Side-chain substitutions in a nanobody against an Asp23/Gls24 family protein

The surface covered by this nanobody was a largely helical patch, mixing nonpolar side chains with glutamine and lysine, on an Asp23/Gls24 family envelope stress response protein from Eubacteriales. All structures and outcomes described here were predicted by computation, and none was checked by experiment.

Target sequence: MTILKETELGDISLSNIMFAQVISECFKSEICSGRVFPATKKGRQIGNDQKYSISEFAGHIETEKSFDGESVDLAFSVIVKFGTSIRSLTDALGDDIANQLEKKLGQKPRQIVIRITGVKSRQIARRNLEVIKRYAAH

Starting nanobody sequence: QVQLVESGGGLVQPGGSLRLSCAASRSVFSGASTGWYRQAPGKERESVASHYKDGSTYYADSVKGRFTISRDNAKNTVYLQMNSLKPEDTAVYYCTTYNLSLVEESWGQGTQVTVSS

Structure prediction before any mutation:
């Protein structure tokens, strides 16, 4: 993986942008739509309910080569709508992301960490919950 | 080892068209995802269009309906057809490839597109 460091203000690796694009499409699924929003680790929503910058979201995706160098681990943060089943949402979201990454980019990640950093009703209440999904390498 | 070479940039009037090409030194596009990125002076680099391994595509909102990414595997070439160009499209355009199963990413050197009266 080649990471570009040419500017501090906007250089983001190609892989993070493609991950953000794929994850963003997964947010549009029936189970996720209107219930999950990209966020920072500190619980700030990226953009608003209707629109957000893919480049900004990509900057809050953490990627790392697995120990054997043959796969990647991902982590990202979301805010969920109050009343959402976190187990049902994260199971569906994680599996959808893994499947779409395999189809579009060539393989499933070894691990996806979904951080729930806020819960939204009228306001965003901060949370610090991590859900870890692991997948066999193919 | 894979070399990517962009071409087709230049100066064009608003409303005009350009077709950018990205040629690879060997057959890499059929097994990879490809993308076009651009960077204007003083701006962060942004994704313009992507052509994924499964044939699906992505377009930035700012270019939807005006730009089309396509791939010719026989020629080892990816294209970006840019229509209805605006001054805001002025940037250096970069071609990239990425294959997650090989954990491999390649970039070209870029081609300048300038849209000006």
């Amino acid at each position: 993986m080649t990471i570009l460091k040419e500017t501090e203000l906007g250089d983001i690796s190609l892989s993070n942008i493609m991950f953000a694009q794929v994850i963003s499409e997964c947010f549009k699924s029936e189970i996720c739509s209107g219930r999950v929003f990209p966020a920072t680790k500190k619980g700030r929503q990226i953009g608003n309910d209707q629109k957000y910058s893919i480049s900004e979201f990509a900057g809050h995706i953490e990627t790392e080569k697995s120990f054997d160098g043959e796969s990647v681990d991902l982590a990202f943060s979301v805010i969920v709508k109050f009343g959402t089943s976190i187990r049902s949402l994260t199971d569906a979201l994680g599996d959808d992301i893994a499947n779409q990454l395999e189809k579009k980019l060539g393989q499933k990640p070894r691990q996806i960490v979904i951080r729930i950093t806020g819960v939204k009703s009228r306001q965003i209440a901060r949370r610090n919950l991590e859900v870890i999904k692991r997948y066999a390498a193919h | 080892q894979v070399q990517l070479v962009e071409s087709g940039g230049g100066l064009v009037q608003p409303g005009g068209s350009l077709r950018l090409s990205c040629a690879a030194s060997r057959s890499v596009f059929s097994g990879a995802s490809t993308g076009w990125y651009r960077q204007a002076p003083g701006k962060e680099r942004e994704s313009v269009a992507s052509h994924y391994k499964d044939g699906s595509t992505y377009y930035a909102d700012s270019v939807k309906g005006r730009f089309t990414i396509s791939r010719d595997n026989a020629k080892n070439t990816v294209y970006l057809q840019m229509n209805s160009l605006k001054p805001e499209d002025t940037a250096v355009y970069y071609c990239t490839t990425y294959n997650l199963s090989l954990v491999e990413e390649s970039w070209g050197q870029g081609t300048q597109v300038t849209v000006s009266s």

Numbering runs sequentially along each chain and follows no antibody scheme. At the outset, the binder's three complementarity-determining regions (CDRs) and part of its framework met two main stretches of the target, Leu14 to Gln21 and Lys103 to Gln107. Every substitution was made in the binder, on the best design so far, called the current lead.

Round 1. Tyr98→Asp and Leu100→Ile, both in CDR3, were predicted to weaken binding greatly. Tyr98 had rested on target Leu14, Ser15 and Met18, while Leu100 lay against target Phe19, Val72, Leu105 and Gln107. The variant had no reliable pose. A charge on this mostly nonpolar surface was a plausible cause, although the altered branching at position 100 could also have mattered.

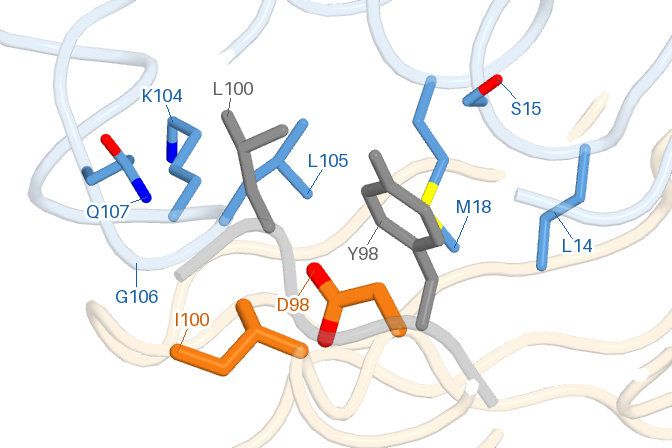
Tyr98→Asp and Leu100→Ile overlaid on the earlier pose near target Leu14, Met18 and Leu105, with old side chains gray, new ones orange and target residues blue. Throughout, dashed lines are the polar contacts of just the one model drawn; the text follows the consensus of the predictions, so the two can differ.

Round 2. With Tyr52→Val in CDR2, predicted affinity fell sharply. The tyrosine had linked both target stretches, hydrogen bonding to Gln21 and lying against Lys104 and Leu105. No convincing complex emerged with valine, which lacks a hydroxyl and was probably too short to span them.

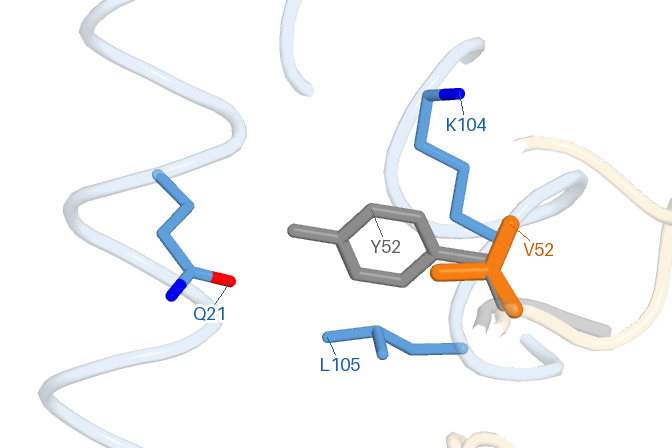
Tyr52→Val overlaid on the earlier pose, with target Gln21, Lys104 and Leu105.

Round 3. Gly35→Glu in CDR1 with Glu105→Pro in CDR3 came out far behind in the prediction. Gly35 had made no steady contact, whereas Glu105 had touched target Leu14 and hydrogen bonded to its backbone. The variant's placement was uncertain, and either crowding at position 35 or proline's backbone restriction might have been responsible.

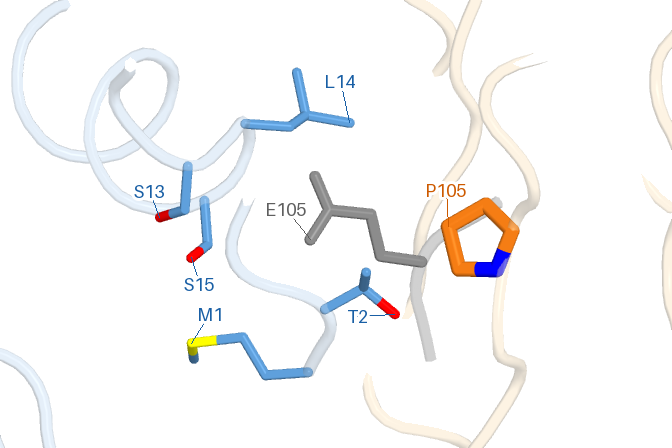
Glu105→Pro overlaid on the earlier pose, with target Ser13, Leu14 and Ser15.

Round 4. Tyr58→Trp in CDR2 and Ser101→Thr in CDR3 were strongly favored by the calculation. Tyr58 had met only target Gln21, but the larger indole also reached Glu25 and Ile54. Position 101 merely grazed the target before and after. The pose shifted, and binder Asp54 lost its salt bridge to target Lys104. Broader ring contact was the likelier source of the gain, though neither change was tested alone. This variant became the current lead.

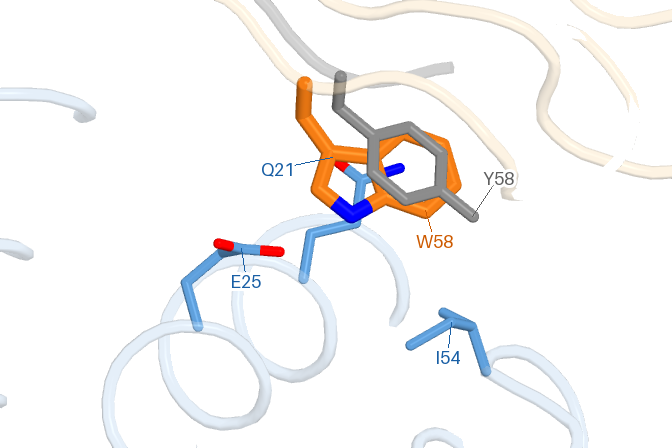
Tyr58→Trp with target Gln21, Glu25 and Ile54.

Round 5. The combination of Tyr52→Arg and Tyr98→Trp was predicted to bind much worse. Tyr52 had bridged target Gln21, Lys104 and Leu105, and Tyr98, besides covering target Leu14, Ser15 and Met18, had gained a hydrogen bond to Lys65. With no dependable pose and both tyrosines replaced, tryptophan's own effect remained unknown.

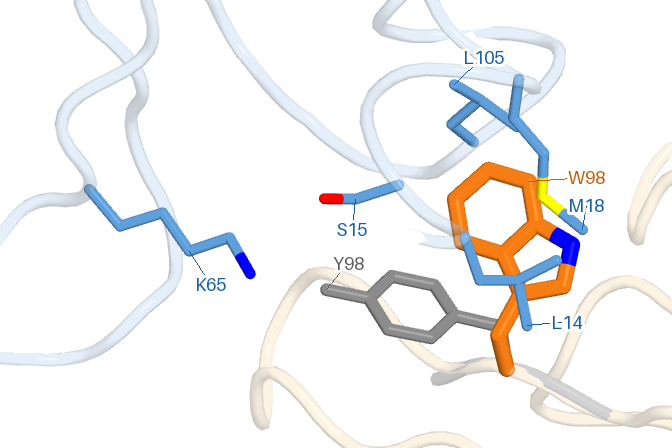
Tyr98→Trp overlaid on the earlier pose, with target Leu14, Met18 and Lys65.

Round 6. Asp54→Thr and Ser56→Ala in CDR2 lowered predicted affinity considerably. Thr54 kept the aspartate's contacts with target Lys103 and Lys104 and added hydrogen bonds to their backbone. Ala56 still touched target Lys104 but could not hydrogen bond as serine had, and binder Ser33 lost its bond to that lysine's backbone. The new bonds apparently did not offset these losses or the removal of a negative charge beside two lysines.

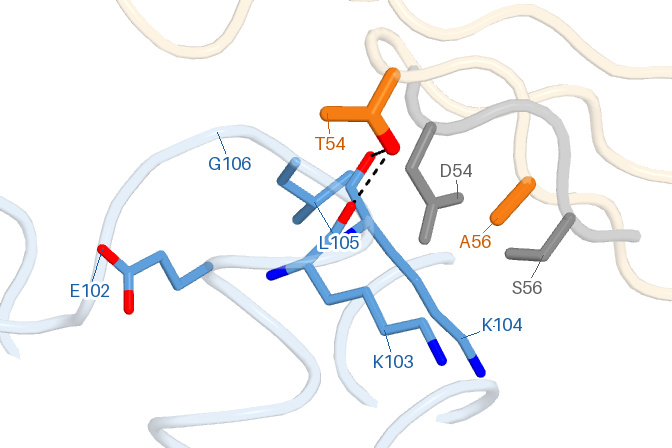
Asp54→Thr and Ser56→Ala with target Lys103, Lys104 and Leu105.

Round 7. The calculation heavily disfavored Lys53→Asp in CDR2 with Thr96→Met in CDR3. Lys53 had formed a backbone-to-backbone hydrogen bond with target Lys104, and Thr96 had only brushed target Leu14. Aspartate could in principle make the same bond, so these contacts did not explain why no credible pose was found.

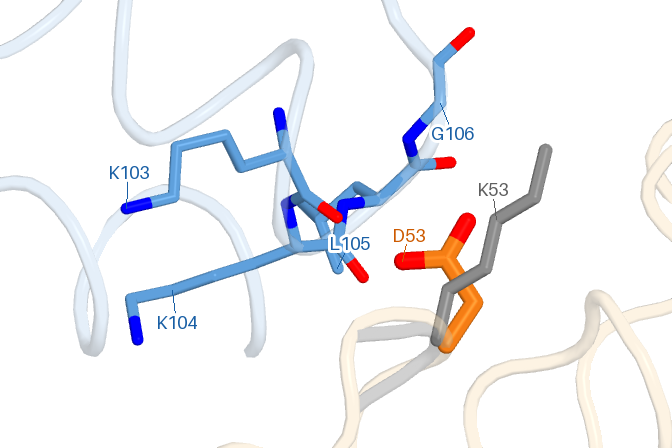
Lys53→Asp overlaid on the earlier pose, with target Lys103, Lys104 and Leu105.

Round 8. Tyr52→Asp and Ser56→Glu were predicted to weaken binding severely. They replaced the bridging ring and the serine that hydrogen bonded to target Lys104, and the complex could not be modelled reliably. Acidic groups might suit a nearby lysine, but presumably could not replace the ring's cover over target Leu105.

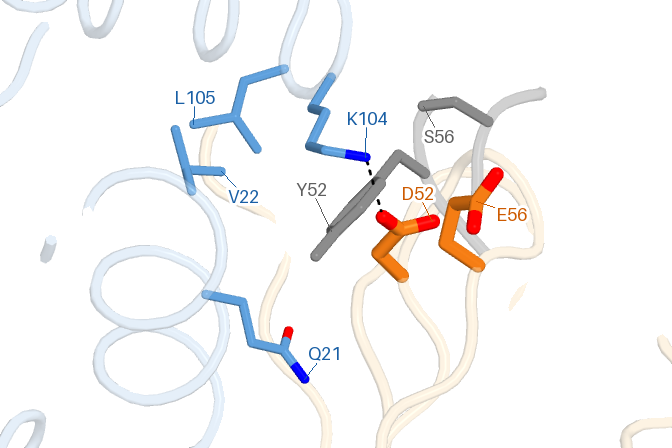
Tyr52→Asp and Ser56→Glu with target Gln21, Lys104 and Leu105.

Round 9. Asp54→Arg with Glu105→Phe fell far behind the current lead in the prediction. Asp54 had lain against target Lys103 and Lys104, and Glu105 against target Leu14. No trustworthy pose remained. Repulsion between arginine and the lysines was plausible, but could not be separated from the phenylalanine's effect.

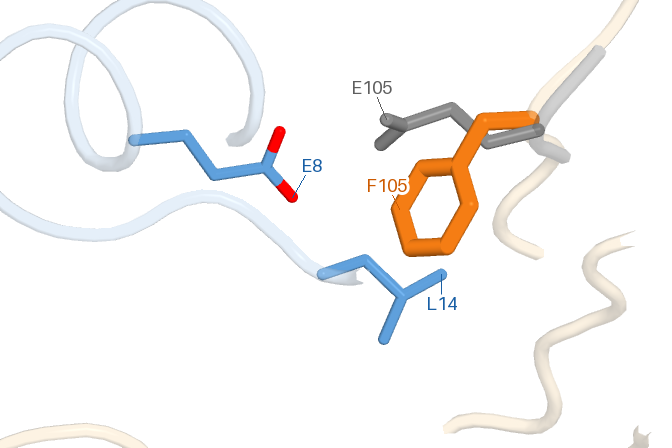
Glu105→Phe overlaid on the earlier pose, with target Glu8 and Leu14.

Round 10. Asp54→Gln alone caused a large decrease in predicted affinity and left the pose undetermined. Aspartate thus mattered beside target Lys103 and Lys104 even without a modelled salt bridge. Its charge, its compact shape or both may have been needed, consistent with the threonine and arginine variants.

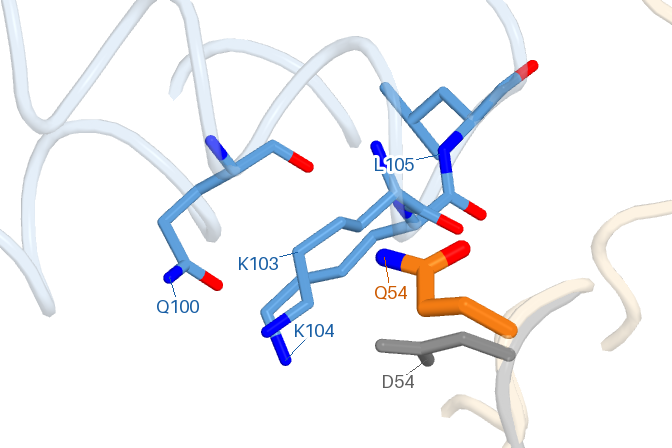
Asp54→Gln overlaid on the earlier pose, with target Lys103 and Lys104.

Round 11. Val103→Ala in CDR3 was predicted to strengthen binding. Both side chains made only glancing contact with target Lys65, so the contacts offered no clear explanation; the smaller residue may have let the loop settle more easily. The variant became the current lead.

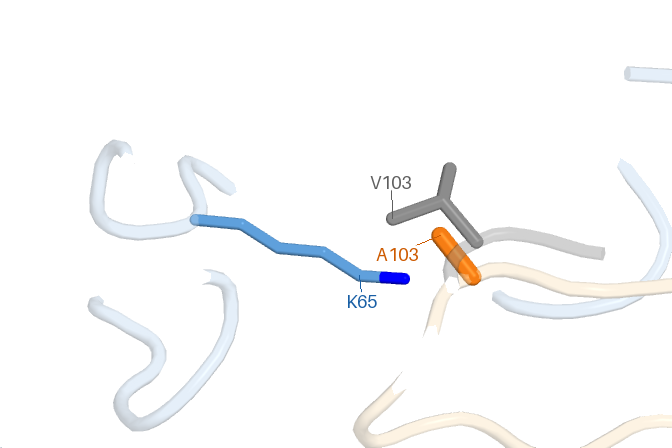
Val103→Ala with target Lys65.

Round 12. Tyr98→Pro with Thr101→Ser was predicted to bind worse. Proline kept the contacts with target Leu14 and Met18 but not Ser15, and Ser101 lacked the hydrogen bond that threonine had by then formed to the backbone of target Gly106. The pose moved, restoring binder Asp54's salt bridge but breaking one between framework Glu44 and target Lys5. Retained nonpolar contact may have limited the damage.

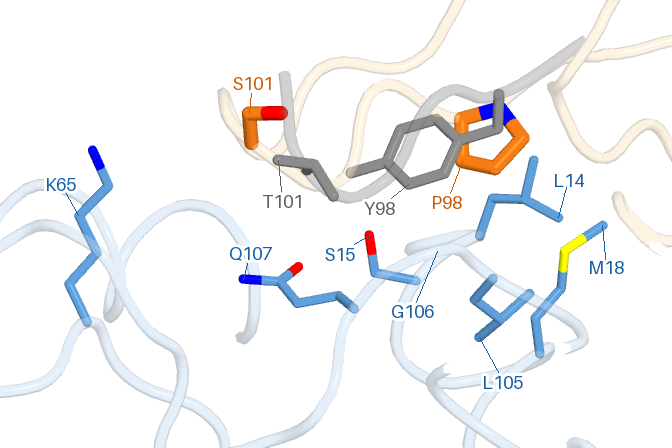
Tyr98→Pro and Thr101→Ser with target Leu14, Met18 and Gly106.

Round 13. Predicted affinity dropped steeply with Tyr98→Arg and Leu100→Ile. Tyr98 had covered target Leu14, Ser15 and Met18, and Leu100 had nestled against target Phe19, Leu105 and Gln107. As in round 1, no reliable pose was obtained, and a charge at position 98 could not be judged apart from the isoleucine.

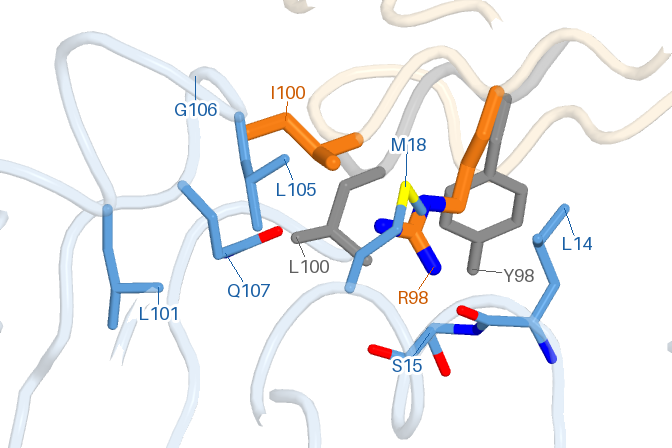
Tyr98→Arg and Leu100→Ile overlaid on the earlier pose, with target Leu14, Met18 and Leu105.

Round 14. Tyr98→Glu on its own was strongly disfavored by the calculation. Glutamate still touched target Leu14 and formed hydrogen bonds to Ser15, but lost Met18. The binder shifted, and its framework residues Tyr37 and Glu44 left target Leu4 and Lys5. This suggested that covering the nonpolar patch was worth more than new polar bonds at its edge.

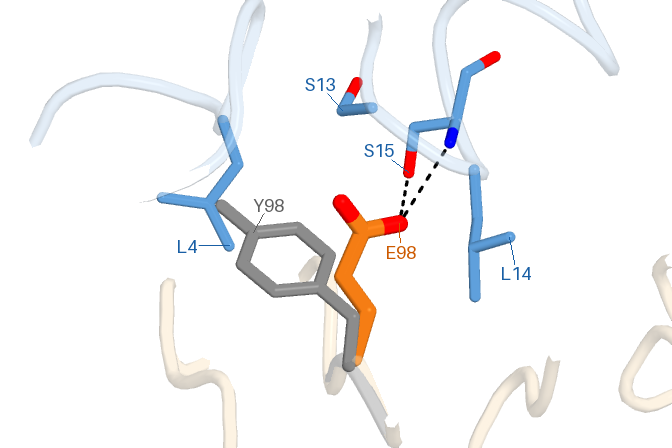
Tyr98→Glu, with the old binder overlaid on the new pose, beside target Leu14 and Ser15.

Round 15. Ser33→Met and Thr34→Ser in CDR1 came out ahead in the prediction. Ser33 had hydrogen bonded to the backbone of target Lys104, whereas methionine lay against target Met18 and Leu105, a reasonable match for its nonpolar side chain. Position 34 made no steady contact in either form, though an indirect contribution was possible. Both substitutions passed into the current lead.

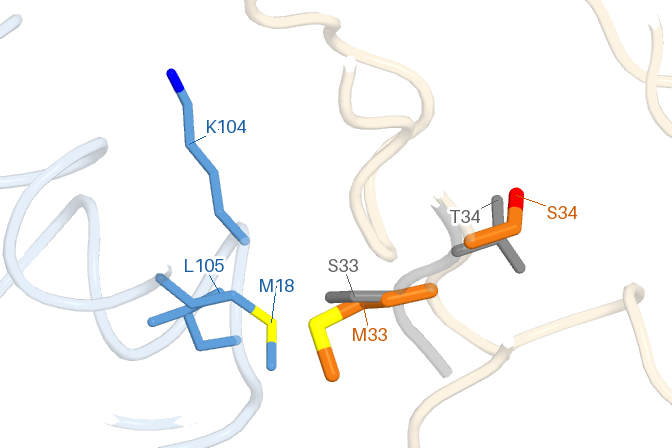
Ser33→Met and Thr34→Ser with target Met18, Lys104 and Leu105.

Round 16. Met33→Leu with Glu105→Thr left predicted affinity essentially unchanged. Leucine preserved the contacts with target Met18 and Leu105. Thr105 stayed against target Leu14 but exchanged glutamate's contacts with Met1 and Thr2, including hydrogen bonds to Thr2, for a hydrogen bond to Asp11. The trade appeared even, and the current lead was kept.

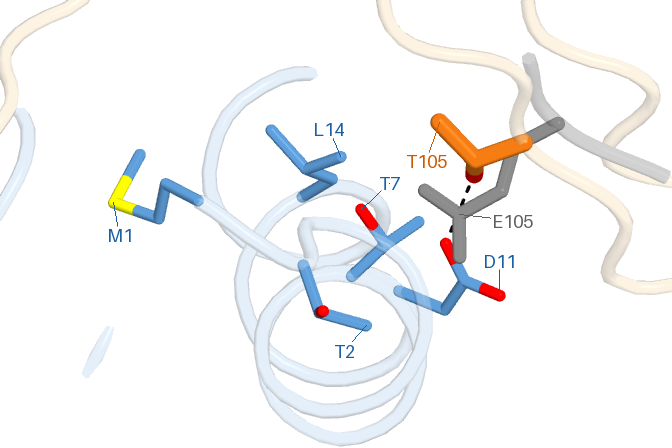
Glu105→Thr with target Thr2, Asp11 and Leu14.

Round 17. Tyr52→Arg and Tyr98→Arg together were predicted to bind far worse, with no dependable pose. The rings had covered target Lys104 and Leu105, and Leu14 and Met18, respectively. Flexible, positively charged side chains probably suited neither site.

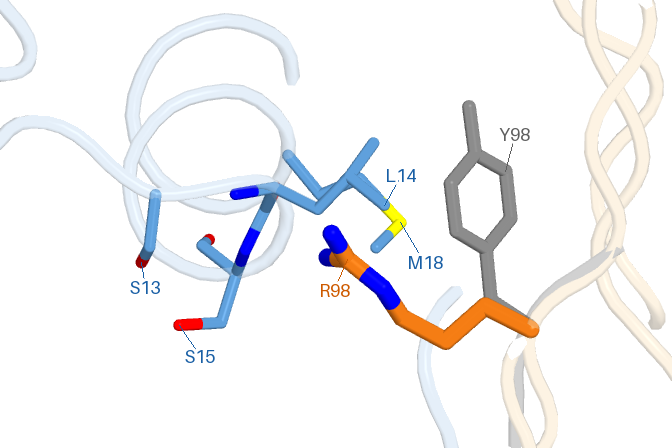
Tyr98→Arg overlaid on the earlier pose, with target Leu14, Ser15 and Met18.

Round 18. Met33→Ala came out about level in the prediction, and methionine was retained. Alanine touched target Met18 but not Leu105, while binder Asp54 regained its salt bridge to target Lys104 amid other small rearrangements. Methionine's length therefore seemed dispensable, and the gain in round 15 may have come from removing serine's hydroxyl or from Ser34.

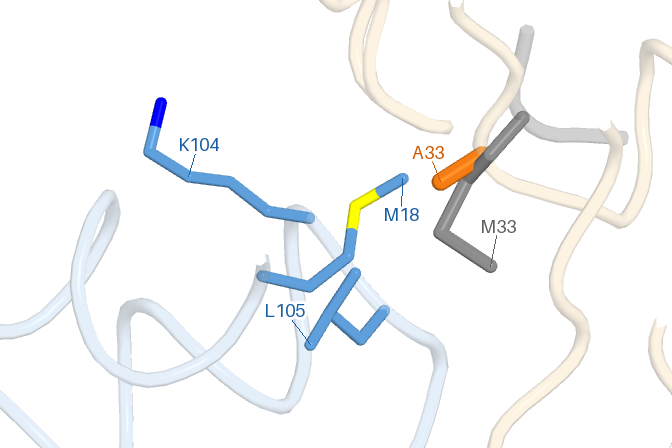
Met33→Ala with target Met18, Lys104 and Leu105.

The best design was that of round 15, carrying Ser33→Met, Thr34→Ser, Tyr58→Trp, Ser101→Thr and Val103→Ala. Its interface was modelled with confidence, and it was predicted to bind far better than the starting nanobody.

Final nanobody sequence: QVQLVESGGGLVQPGGSLRLSCAASRSVFSGAMSGWYRQAPGKERESVASHYKDGSTWYADSVKGRFTISRDNAKNTVYLQMNSLKPEDTAVYYCTTYNLTLAEESWGQGTQVTVSS

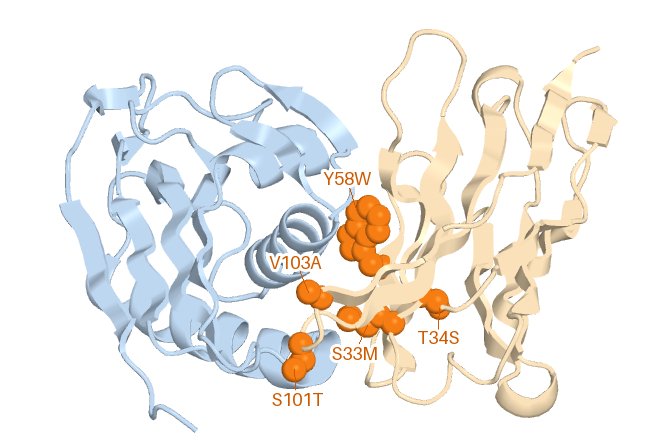
The final complex, with the target pale blue, the binder pale orange and side chains that differ from the start shown as orange spheres.

The predictions favored a binder that covered target Leu14, Met18 and Leu105 with aromatic or nonpolar side chains and offered hydrogen bonds to Gln21. Binder Tyr52, Tyr98 and Asp54 had the clearest support, since a single substitution at each was very costly. Tryptophan at binder position 58, reaching target Glu25 and Ile54, accompanied the largest gain. Leu100 lay against target Leu105 but was never changed alone, and framework Tyr37, Glu44 and Trp107 extended the interface toward the target's N-terminus. Binder position 33 accepted nonpolar residues of various sizes, position 103 did better with alanine than valine, and position 105 tolerated threonine alongside Leu33. The calculations argued against shrinking or charging either key tyrosine, removing the aspartate beside target Lys103 and Lys104, or trading nonpolar cover for extra hydrogen bonds.